# What Makes a Nanobody Fit an Antitoxin Family Protein: A Worked Tutorial

The target is an MbcA/ParS/Xre antitoxin family protein from Vibrio crassostreae, and the binder is a nanobody; residues are numbered sequentially along each chain shown.

Target sequence: MRDGSTGLPNEADIRSRARHLLTIHKYLRLLYPKNKELLYGWVRMHNNHLGGLTPLDVMMTGDFQRVIALLNKQVQH

Starting nanobody, the first baseline: QVQLVESGGGLVRPGGSLRLSCAASGSISDLLSMGWYRQAPGKQRELVARIDLAGNTNYADSVKGRFTISRDNAKNAVYLQMNSLKPEDTAVYYCNADDGYLDDDDYWGQGTQVTVSS

Every structure and every binding outcome below was computed by a structure prediction model scoring the interface, not measured in a laboratory.

## 1. L31F/N56V

Does the L31F/N56V variant, with one substitution in CDR1 and one in CDR2, bind the target more tightly than the baseline does?

Result: No, it is predicted to bind far less tightly, and the baseline stays as it was. In the baseline, the binder's L31 has no steady contact with the target. N56 is much busier: it hydrogen-bonds to the target's N47, N48, H49 and Q74 and rests against H49. For the variant, the model finds no dependable placement on the target, so no new contacts can be read. Valine's side chain cannot hydrogen-bond, which probably hurts among such polar neighbors, but the two substitutions are not separated here.

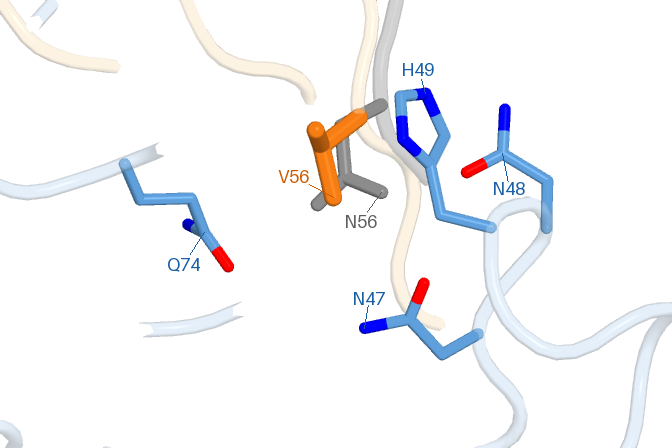
Close-up of N56V, with the old side chain in gray, the new one in orange and the target's N47, N48, H49 and Q74 in blue. The close-ups each come from a single predicted structure, whose polar contacts are dashed; the text follows the consensus of the predictions, so the two can differ.

## 2. R50N/N58S

True or false: R50N/N58S, two substitutions in CDR2, would boost the binder's affinity for the target.

Result: False; predicted affinity goes down, and by a large margin. The baseline is kept. Before the change, the binder's R50 lies against the target's L38, and N58 lies against M45. Both replacements are shorter, so they probably cover less of those two hydrophobic residues. The variant's binding arrangement is too uncertain to show what replaces the old contacts, or which substitution matters more.

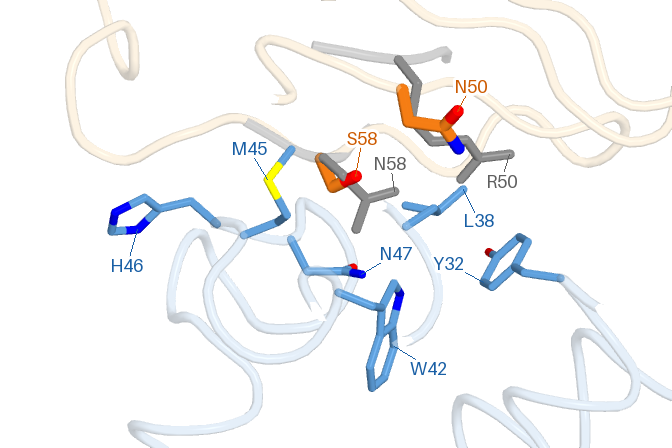
Close-up of R50N and N58S, with the target's Y32, L38, W42, M45, H46 and N47.

## 3. N56L/N58A

Is the N56L/N58A variant, again changed twice in CDR2, worse at binding than the baseline?

Result: Yes, it is predicted to be far worse, so neither substitution is carried forward. N56 brings its hydrogen bonds to the target's N47, N48, H49 and Q74, plus its contact with H49; N58 brings its contact with M45. Leucine is large enough to touch neighbors but has no polar group to replace the amide of asparagine, a likely handicap at position 56. The model cannot place this variant with confidence, and the share owed to N58A is unknown.

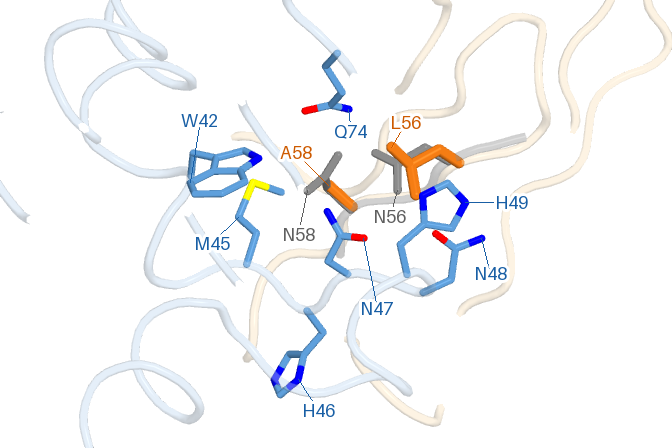
Close-up of N56L and N58A, with the variant laid onto the earlier design's pose and the target's W42, M45, H46, N47, N48, H49 and Q74 shown.

## 4. A54H/T57I

In a hypothetical where the baseline acquires A54H/T57I, both in CDR2, which direction would binding move?

Result: Upward, most likely, and the predicted gain is large. This candidate becomes the new baseline, so H54 and I57 are carried forward. A54 had no steady contact with the target, whereas H54 hydrogen-bonds to the target's H77 and packs against it. At position 57, the backbone hydrogen bonds to N48 remain and so does the side chain's packing there; only threonine's additional hydrogen bond disappears. N56 also loses its hydrogen bond to N48. The new histidine contact is a plausible source of the gain, though the pair was tested together.

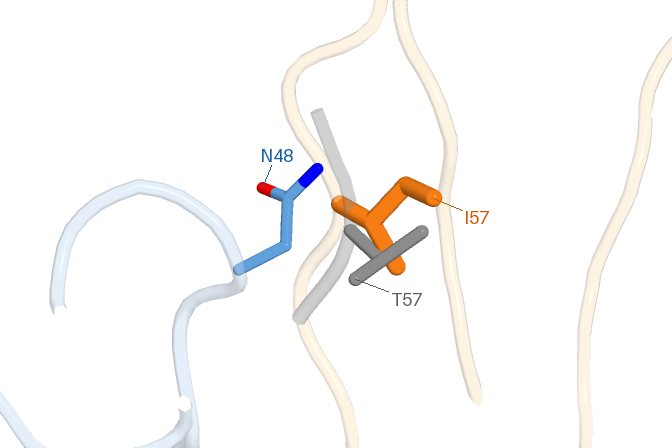
Close-up of T57I beside the target's N48.

## 5. N58L/D98S

Will N58L in CDR2 together with D98S in CDR3 let the binder engage the target more strongly?

Result: No, far less strongly, according to the prediction; the baseline stands. L58 actually touches more of the target than N58 did, reaching W42 and N47 as well as M45. In CDR3, however, D98 had a salt bridge with the target's K34, and uncharged S98 makes no steady contact. R50 also loses its packing on L38, H54 its hydrogen bond to H77, and Y101 its backbone hydrogen bond to K34, while Y101 gains packing on H77. Losing a negative charge opposite a lysine probably costs something, but the effects of the two substitutions cannot be divided.

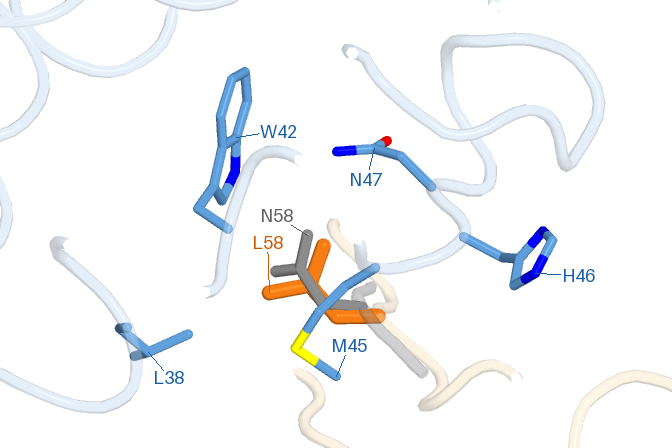
Close-up of N58L, with the target's L38, W42, M45, H46 and N47.

## 6. G55D/D106S

Does the G55D/D106S variant, changed in CDR2 and CDR3, outperform the baseline at binding?

Result: No, it is predicted to underperform, and the baseline is unchanged. Position 55 keeps its backbone hydrogen bond to the target's N48 even with aspartate in place of glycine. D106, by contrast, had a salt bridge with K34 that S106 cannot form, since serine carries no charge. That is the likeliest visible cost, although H54 also loses its hydrogen bond to H77 and a penalty from G55D is not excluded.

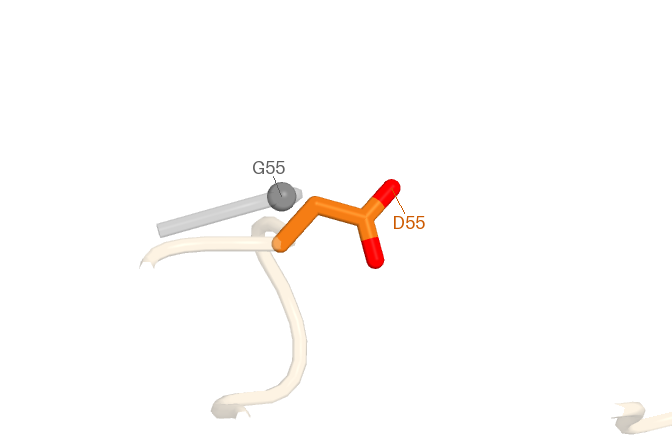
Close-up of G55D, where no target residue is close enough to be drawn.

## 7. D52T/N58P

Does the D52T/N58P variant, with both substitutions in CDR2, bind the target more tightly than the baseline does?

Result: No, far less tightly, by prediction, and the baseline remains. D52 has only a marginal contact with the target's Q74, while N58 packs against M45. Proline is rigid and lacks the polar side chain of asparagine, so it may suit this stretch poorly. With no trustworthy pose for the variant, that remains an inference, and D52T may contribute too.

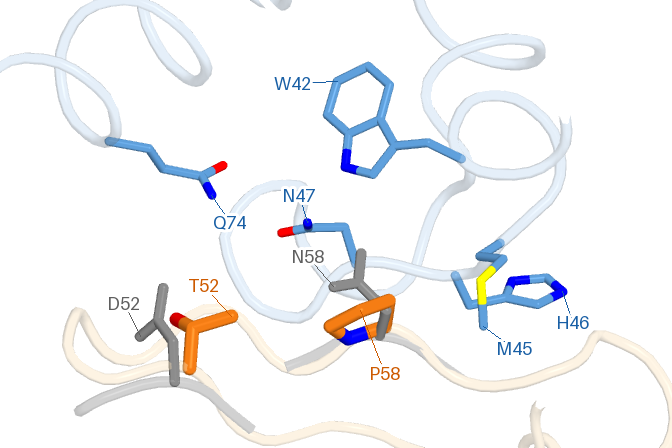
Close-up of D52T and N58P, with the variant laid onto the earlier design's pose and the target's W42, M45, H46, N47 and Q74 shown.

## 8. I57L

True or false: I57L, a single substitution in CDR2, would boost the binder's affinity for the target.

Result: False; predicted affinity goes down sharply. I57 stays in the baseline, where its backbone hydrogen-bonds to the target's N48 and its side chain packs on the same residue. Leucine is equally hydrophobic and has the same number of atoms, so the difference may lie in the side chain's shape. The model gives no settled pose for L57, and the contacts therefore cannot confirm this.

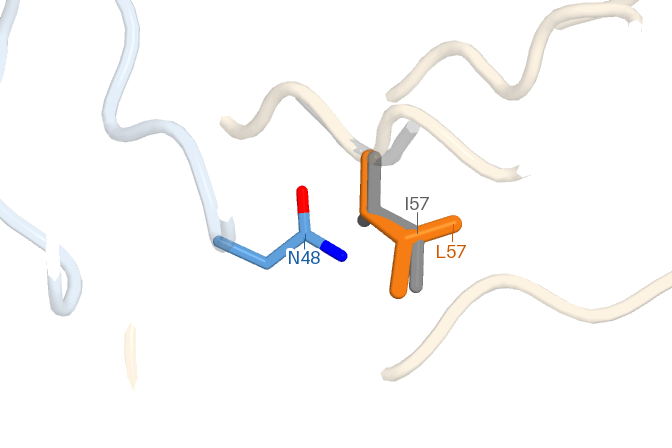
Close-up of I57L beside the target's N48.

## 9. N58I

Is the N58I variant, changed only in CDR2, worse at binding than the baseline?

Result: Yes, far worse, as modelled, and N58 is retained. Its one recorded contact is packing against the target's M45. A hydrophobic isoleucine might seem a natural partner for methionine, yet the model cannot place the variant reliably. Asparagine's polarity may matter here, but the contacts do not explain why. Because nothing else changed, the predicted loss does belong to this substitution.

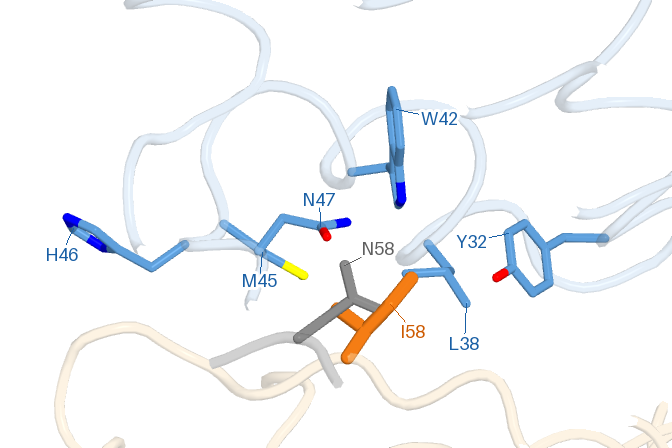
Close-up of N58I, with the target's Y32, L38, W42, M45, H46 and N47.

## 10. H54V/Y59F

In a hypothetical where the baseline acquires H54V/Y59F, both in CDR2, which direction would binding move?

Result: Downward, most likely; the variant is predicted to be worse, and neither substitution is kept. H54 hydrogen-bonds to the target's H77 and packs on it, while V54 only packs. At position 59, the backbone pairing with H46 survives, and F59 adds side-chain packing on that residue. Valine's inability to hydrogen-bond is a reasonable explanation, but this candidate alone does not assign the loss to one position.

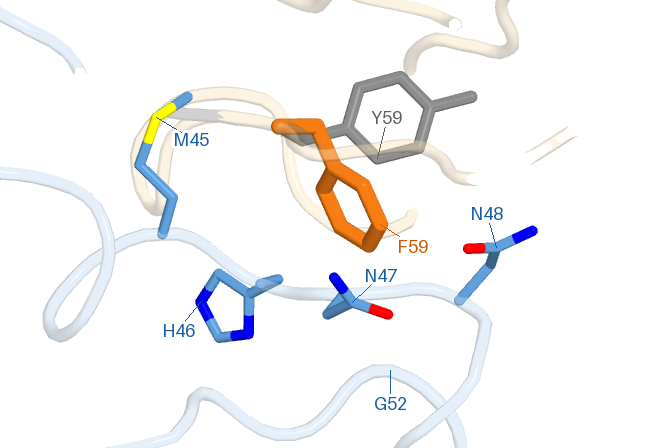
Close-up of Y59F, with the target's M45, H46, N47, N48 and G52.

## 11. H54I/D104N

Will H54I in CDR2 combined with D104N in CDR3 let the binder engage the target more strongly?

Result: No, less strongly, the model predicts, so the baseline holds. I54 still packs on the target's H77 but gives up the hydrogen bond that H54 makes. Position 104 keeps its backbone hydrogen bond to K34, although asparagine removes a negative charge from the region near that lysine. Either change could be costly, and the pair does not say which one dominates.

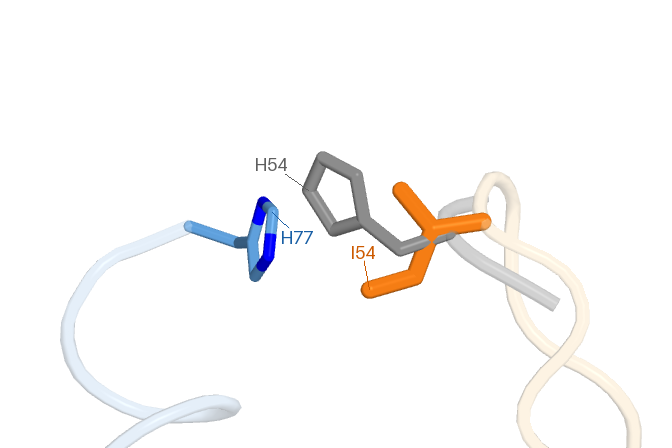
Close-up of H54I beside the target's H77.

## 12. I57R/L102Y

Does the I57R/L102Y variant, changed in CDR2 and CDR3, outperform the baseline at binding?

Result: No, it is predicted to underperform badly, and the baseline is untouched. I57 contributes backbone hydrogen bonds to the target's N48 and packs on it; L102 packs on P33. Arginine is longer and charged, so it probably fits poorly where isoleucine sat. No confident arrangement emerges for the variant, and the part played by L102Y is unresolved.

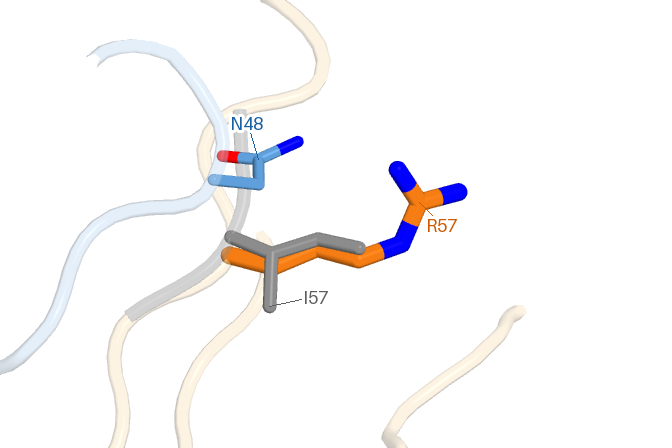
Close-up of I57R beside the target's N48.

## 13. R50W/N56L

Does the R50W/N56L variant, with both substitutions in CDR2, bind the target more tightly than the baseline does?

Result: No, far less tightly, in the model's estimate; R50 and N56 stay. In the current baseline, R50 packs on the target's L38, and N56 hydrogen-bonds to N47 while packing on H49. Leucine again removes the polar group at position 56, a likely cost. Tryptophan is a much bulkier and uncharged replacement for arginine, but its separate effect is hidden, and the predicted pose is not firm enough to inspect.

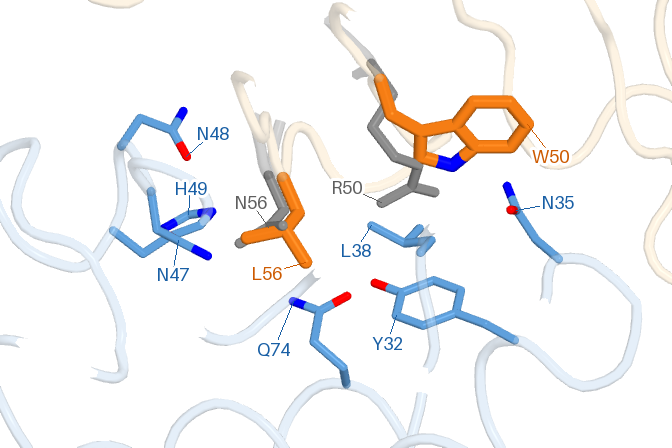
Close-up of R50W and N56L, with the target's Y32, N35, L38, N47, N48, H49 and Q74.

## 14. H54Q/D104W

True or false: H54Q/D104W, one substitution in CDR2 and one in CDR3, would boost the binder's affinity for the target.

Result: False; predicted affinity goes down by a wide margin, and the baseline is kept. H54 offers the target's H77 both a hydrogen bond and packing, and D104 makes a backbone hydrogen bond to K34. Glutamine is polar but not aromatic, so it may be a poorer packing partner. Replacing aspartate with bulky tryptophan is also drastic, and with no reliable pose the two effects stay entangled.

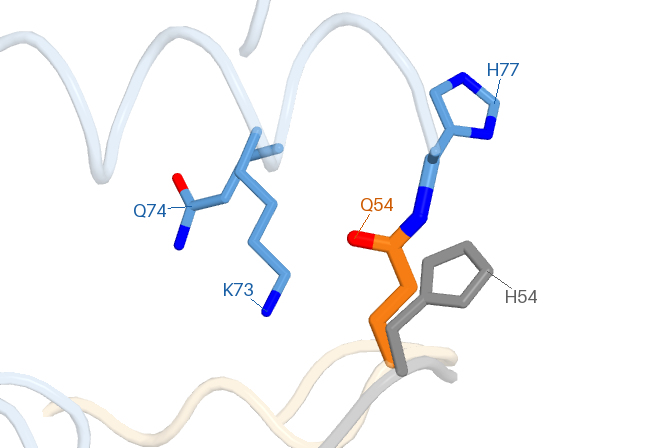
Close-up of H54Q, with the target's K73, Q74 and H77.

## 15. Y59F

Is the Y59F variant, changed only in CDR2, worse at binding than the baseline?

Result: No, it is predicted to be better, and it becomes the new baseline with F59 carried forward. The backbone pairing with the target's H46 is kept, and the less polar phenylalanine side chain now packs on H46, which plausibly helps. The gain comes even though H54 loses its hydrogen bond to H77, keeping only its packing. This also clarifies H54V/Y59F: since Y59F alone is predicted to help, the loss there points to H54V.

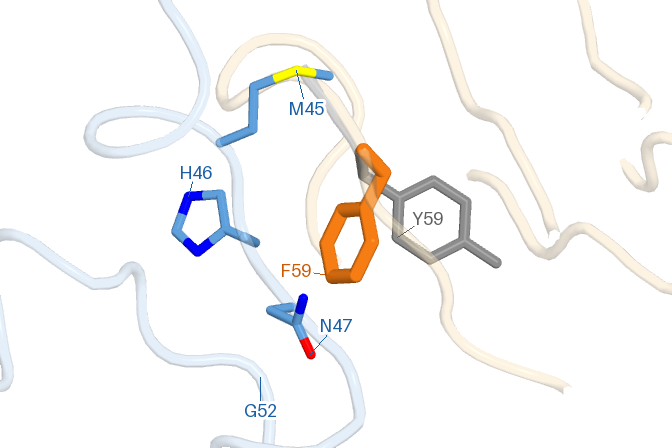
Close-up of Y59F, with the target's M45, H46, N47 and G52.

## 16. N56V

In a hypothetical where the baseline acquires N56V alone, in CDR2, which direction would binding move?

Result: Downward, most likely, and far downward by prediction. N56 remains in the baseline. V56 packs on the target's H49 and Q74, but it loses the hydrogen bond that N56 makes to N47. The binder's D99 even gains a salt bridge with K34, and this does not rescue the variant. With only one substitution made, the result supports a need for a polar side chain at position 56.

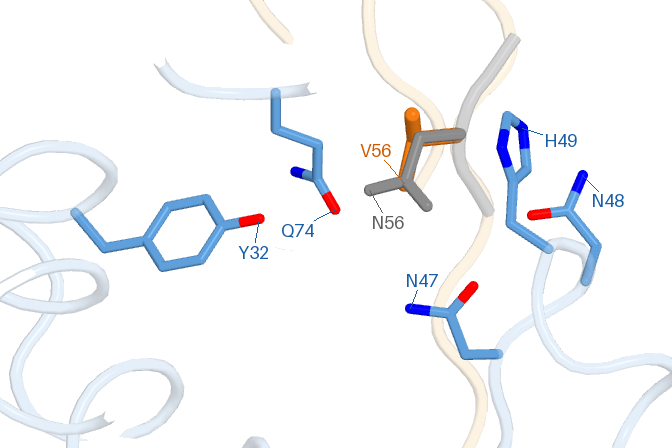
Close-up of N56V, with the target's Y32, N47, N48, H49 and Q74.

## 17. I57T/D106Q

Will I57T in CDR2 together with D106Q in CDR3 let the binder engage the target more strongly?

Result: No, less strongly, by prediction, and the baseline does not change. T57 keeps the backbone hydrogen bonds and packing on the target's N48 and adds a further hydrogen bond. Q106 packs on N35 but, being uncharged, cannot keep D106's salt bridge with K34. The pose also shifts: D98 loses its own salt bridge with K34, F59 stops packing on H46, and L47 loses its backbone hydrogen bond to E37. Meanwhile Y37 packs on E37, R45 forms a salt bridge with E37, and N56 hydrogen-bonds to N48. Weaker charge pairing at K34 is one plausible cause among several.

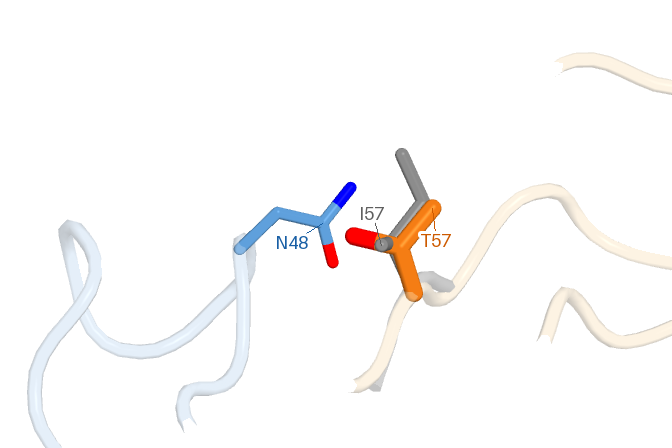
Close-up of I57T beside the target's N48.

## 18. N56L/F59L

Does the N56L/F59L variant, with two substitutions in CDR2, outperform the baseline at binding?

Result: No, it is predicted to underperform, so N56 and F59 stay. L56 packs on the target's H49 and Q74 but loses the hydrogen bond to N47. L59 keeps the backbone pairing with H46 without the side-chain packing. H54 no longer packs on H77, and L47 loses its backbone hydrogen bond to E37. New contacts appear from Y37 and R45 to E37, and from K64 to the backbone of G52. The loss of polarity at position 56 is the likelier problem, given N56V alone, but F59L is not cleared by this candidate.

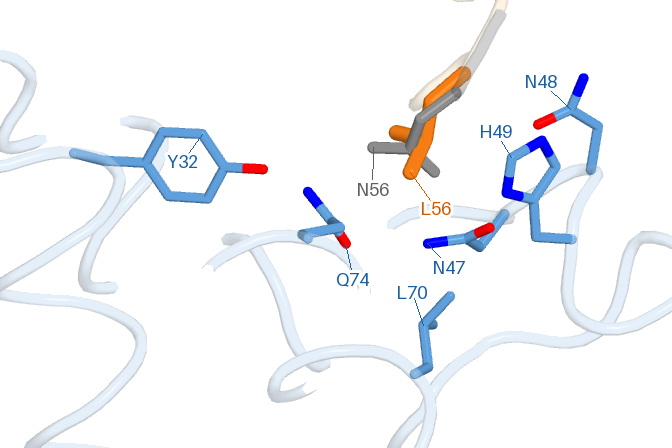
Close-up of N56L, with the target's Y32, N47, N48, H49, L70 and Q74.

## 19. F59L/Y101K

Does the F59L/Y101K variant, changed in CDR2 and CDR3, bind the target more tightly than the baseline does?

Result: Yes, more tightly, according to the prediction, and both substitutions are carried forward. L59 keeps its backbone pairing with the target's H46 but loses the packing that F59 had. K101 makes no steady contact, whereas Y101 had a backbone hydrogen bond to K34, and D106 loses its salt bridge with K34. In return, R50 hydrogen-bonds to Y32, and K64 hydrogen-bonds to the backbone of G52. These new polar contacts may offset the losses, but the contacts do not settle which substitution deserves the credit.

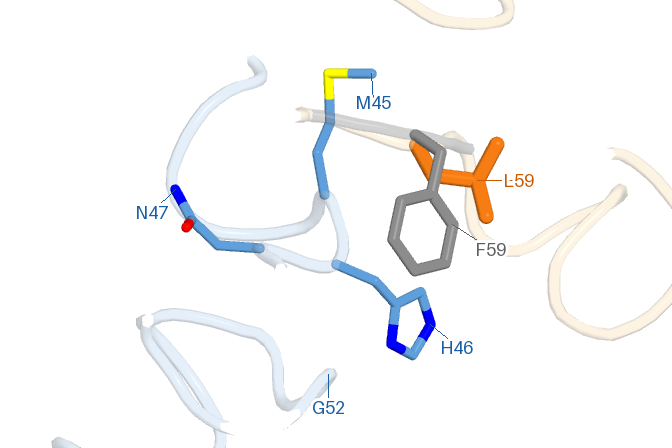
Close-up of F59L, with the target's M45, H46, N47 and G52.

## The best design

The last candidate is the best overall and is predicted to be far better than the starting nanobody. It differs by A54H, T57I, Y59L and Y101K.

Final nanobody: QVQLVESGGGLVRPGGSLRLSCAASGSISDLLSMGWYRQAPGKQRELVARIDLHGNINLADSVKGRFTISRDNAKNAVYLQMNSLKPEDTAVYYCNADDGKLDDDDYWGQGTQVTVSS

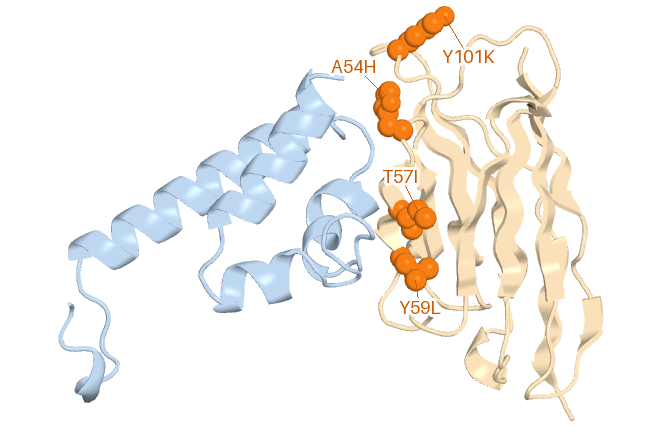
The whole final complex, with the target in pale blue, the binder in pale orange and the side chains that differ from the start as orange spheres.

## What this target wants from a binder

The predictions favor a CDR2-centered interface. The clearest requirement is at position 56, where asparagine hydrogen-bonds to the target's N47 and Q74 in the final design and packs on H49. Every valine or leucine tried there is predicted to lose, including valine alone, so hydrophobic replacements are best avoided.

Position 57 favors isoleucine beside the target's N48. Leucine alone is predicted to be much worse; arginine and a return to threonine also lose, though each came with a CDR3 change. Position 58 favors asparagine against M45. Isoleucine alone fails badly in the predictions, and serine, alanine, leucine and proline fail in combinations.

Position 54 favors histidine, facing the target's H77. Valine appears harmful when the related candidates are compared, while isoleucine and glutamine were tested only alongside changes at D104. Position 59 is more forgiving: its backbone pairing with H46 persists with tyrosine, phenylalanine or leucine. Phenylalanine alone is predicted to improve on tyrosine, and leucine appears in the best design, but only together with Y101K.

Around these positions, R50 reaches Y32 and L38, L47 covers L38 and M45, and D61 and K64 meet H46. Keeping R50 is sensible, though both of its replacements were tested in pairs.

The advice for CDR3 is more tentative. Removing acidic residues that pair with the target's K34 coincides with predicted losses, always alongside another substitution. Yet the best design loses the D106 salt bridge and is still predicted to improve, so that contact is useful to consider rather than essential. More contacts do not guarantee a better prediction either: the leucine at position 58 touches more of the target, in a candidate that is predicted to bind far worse.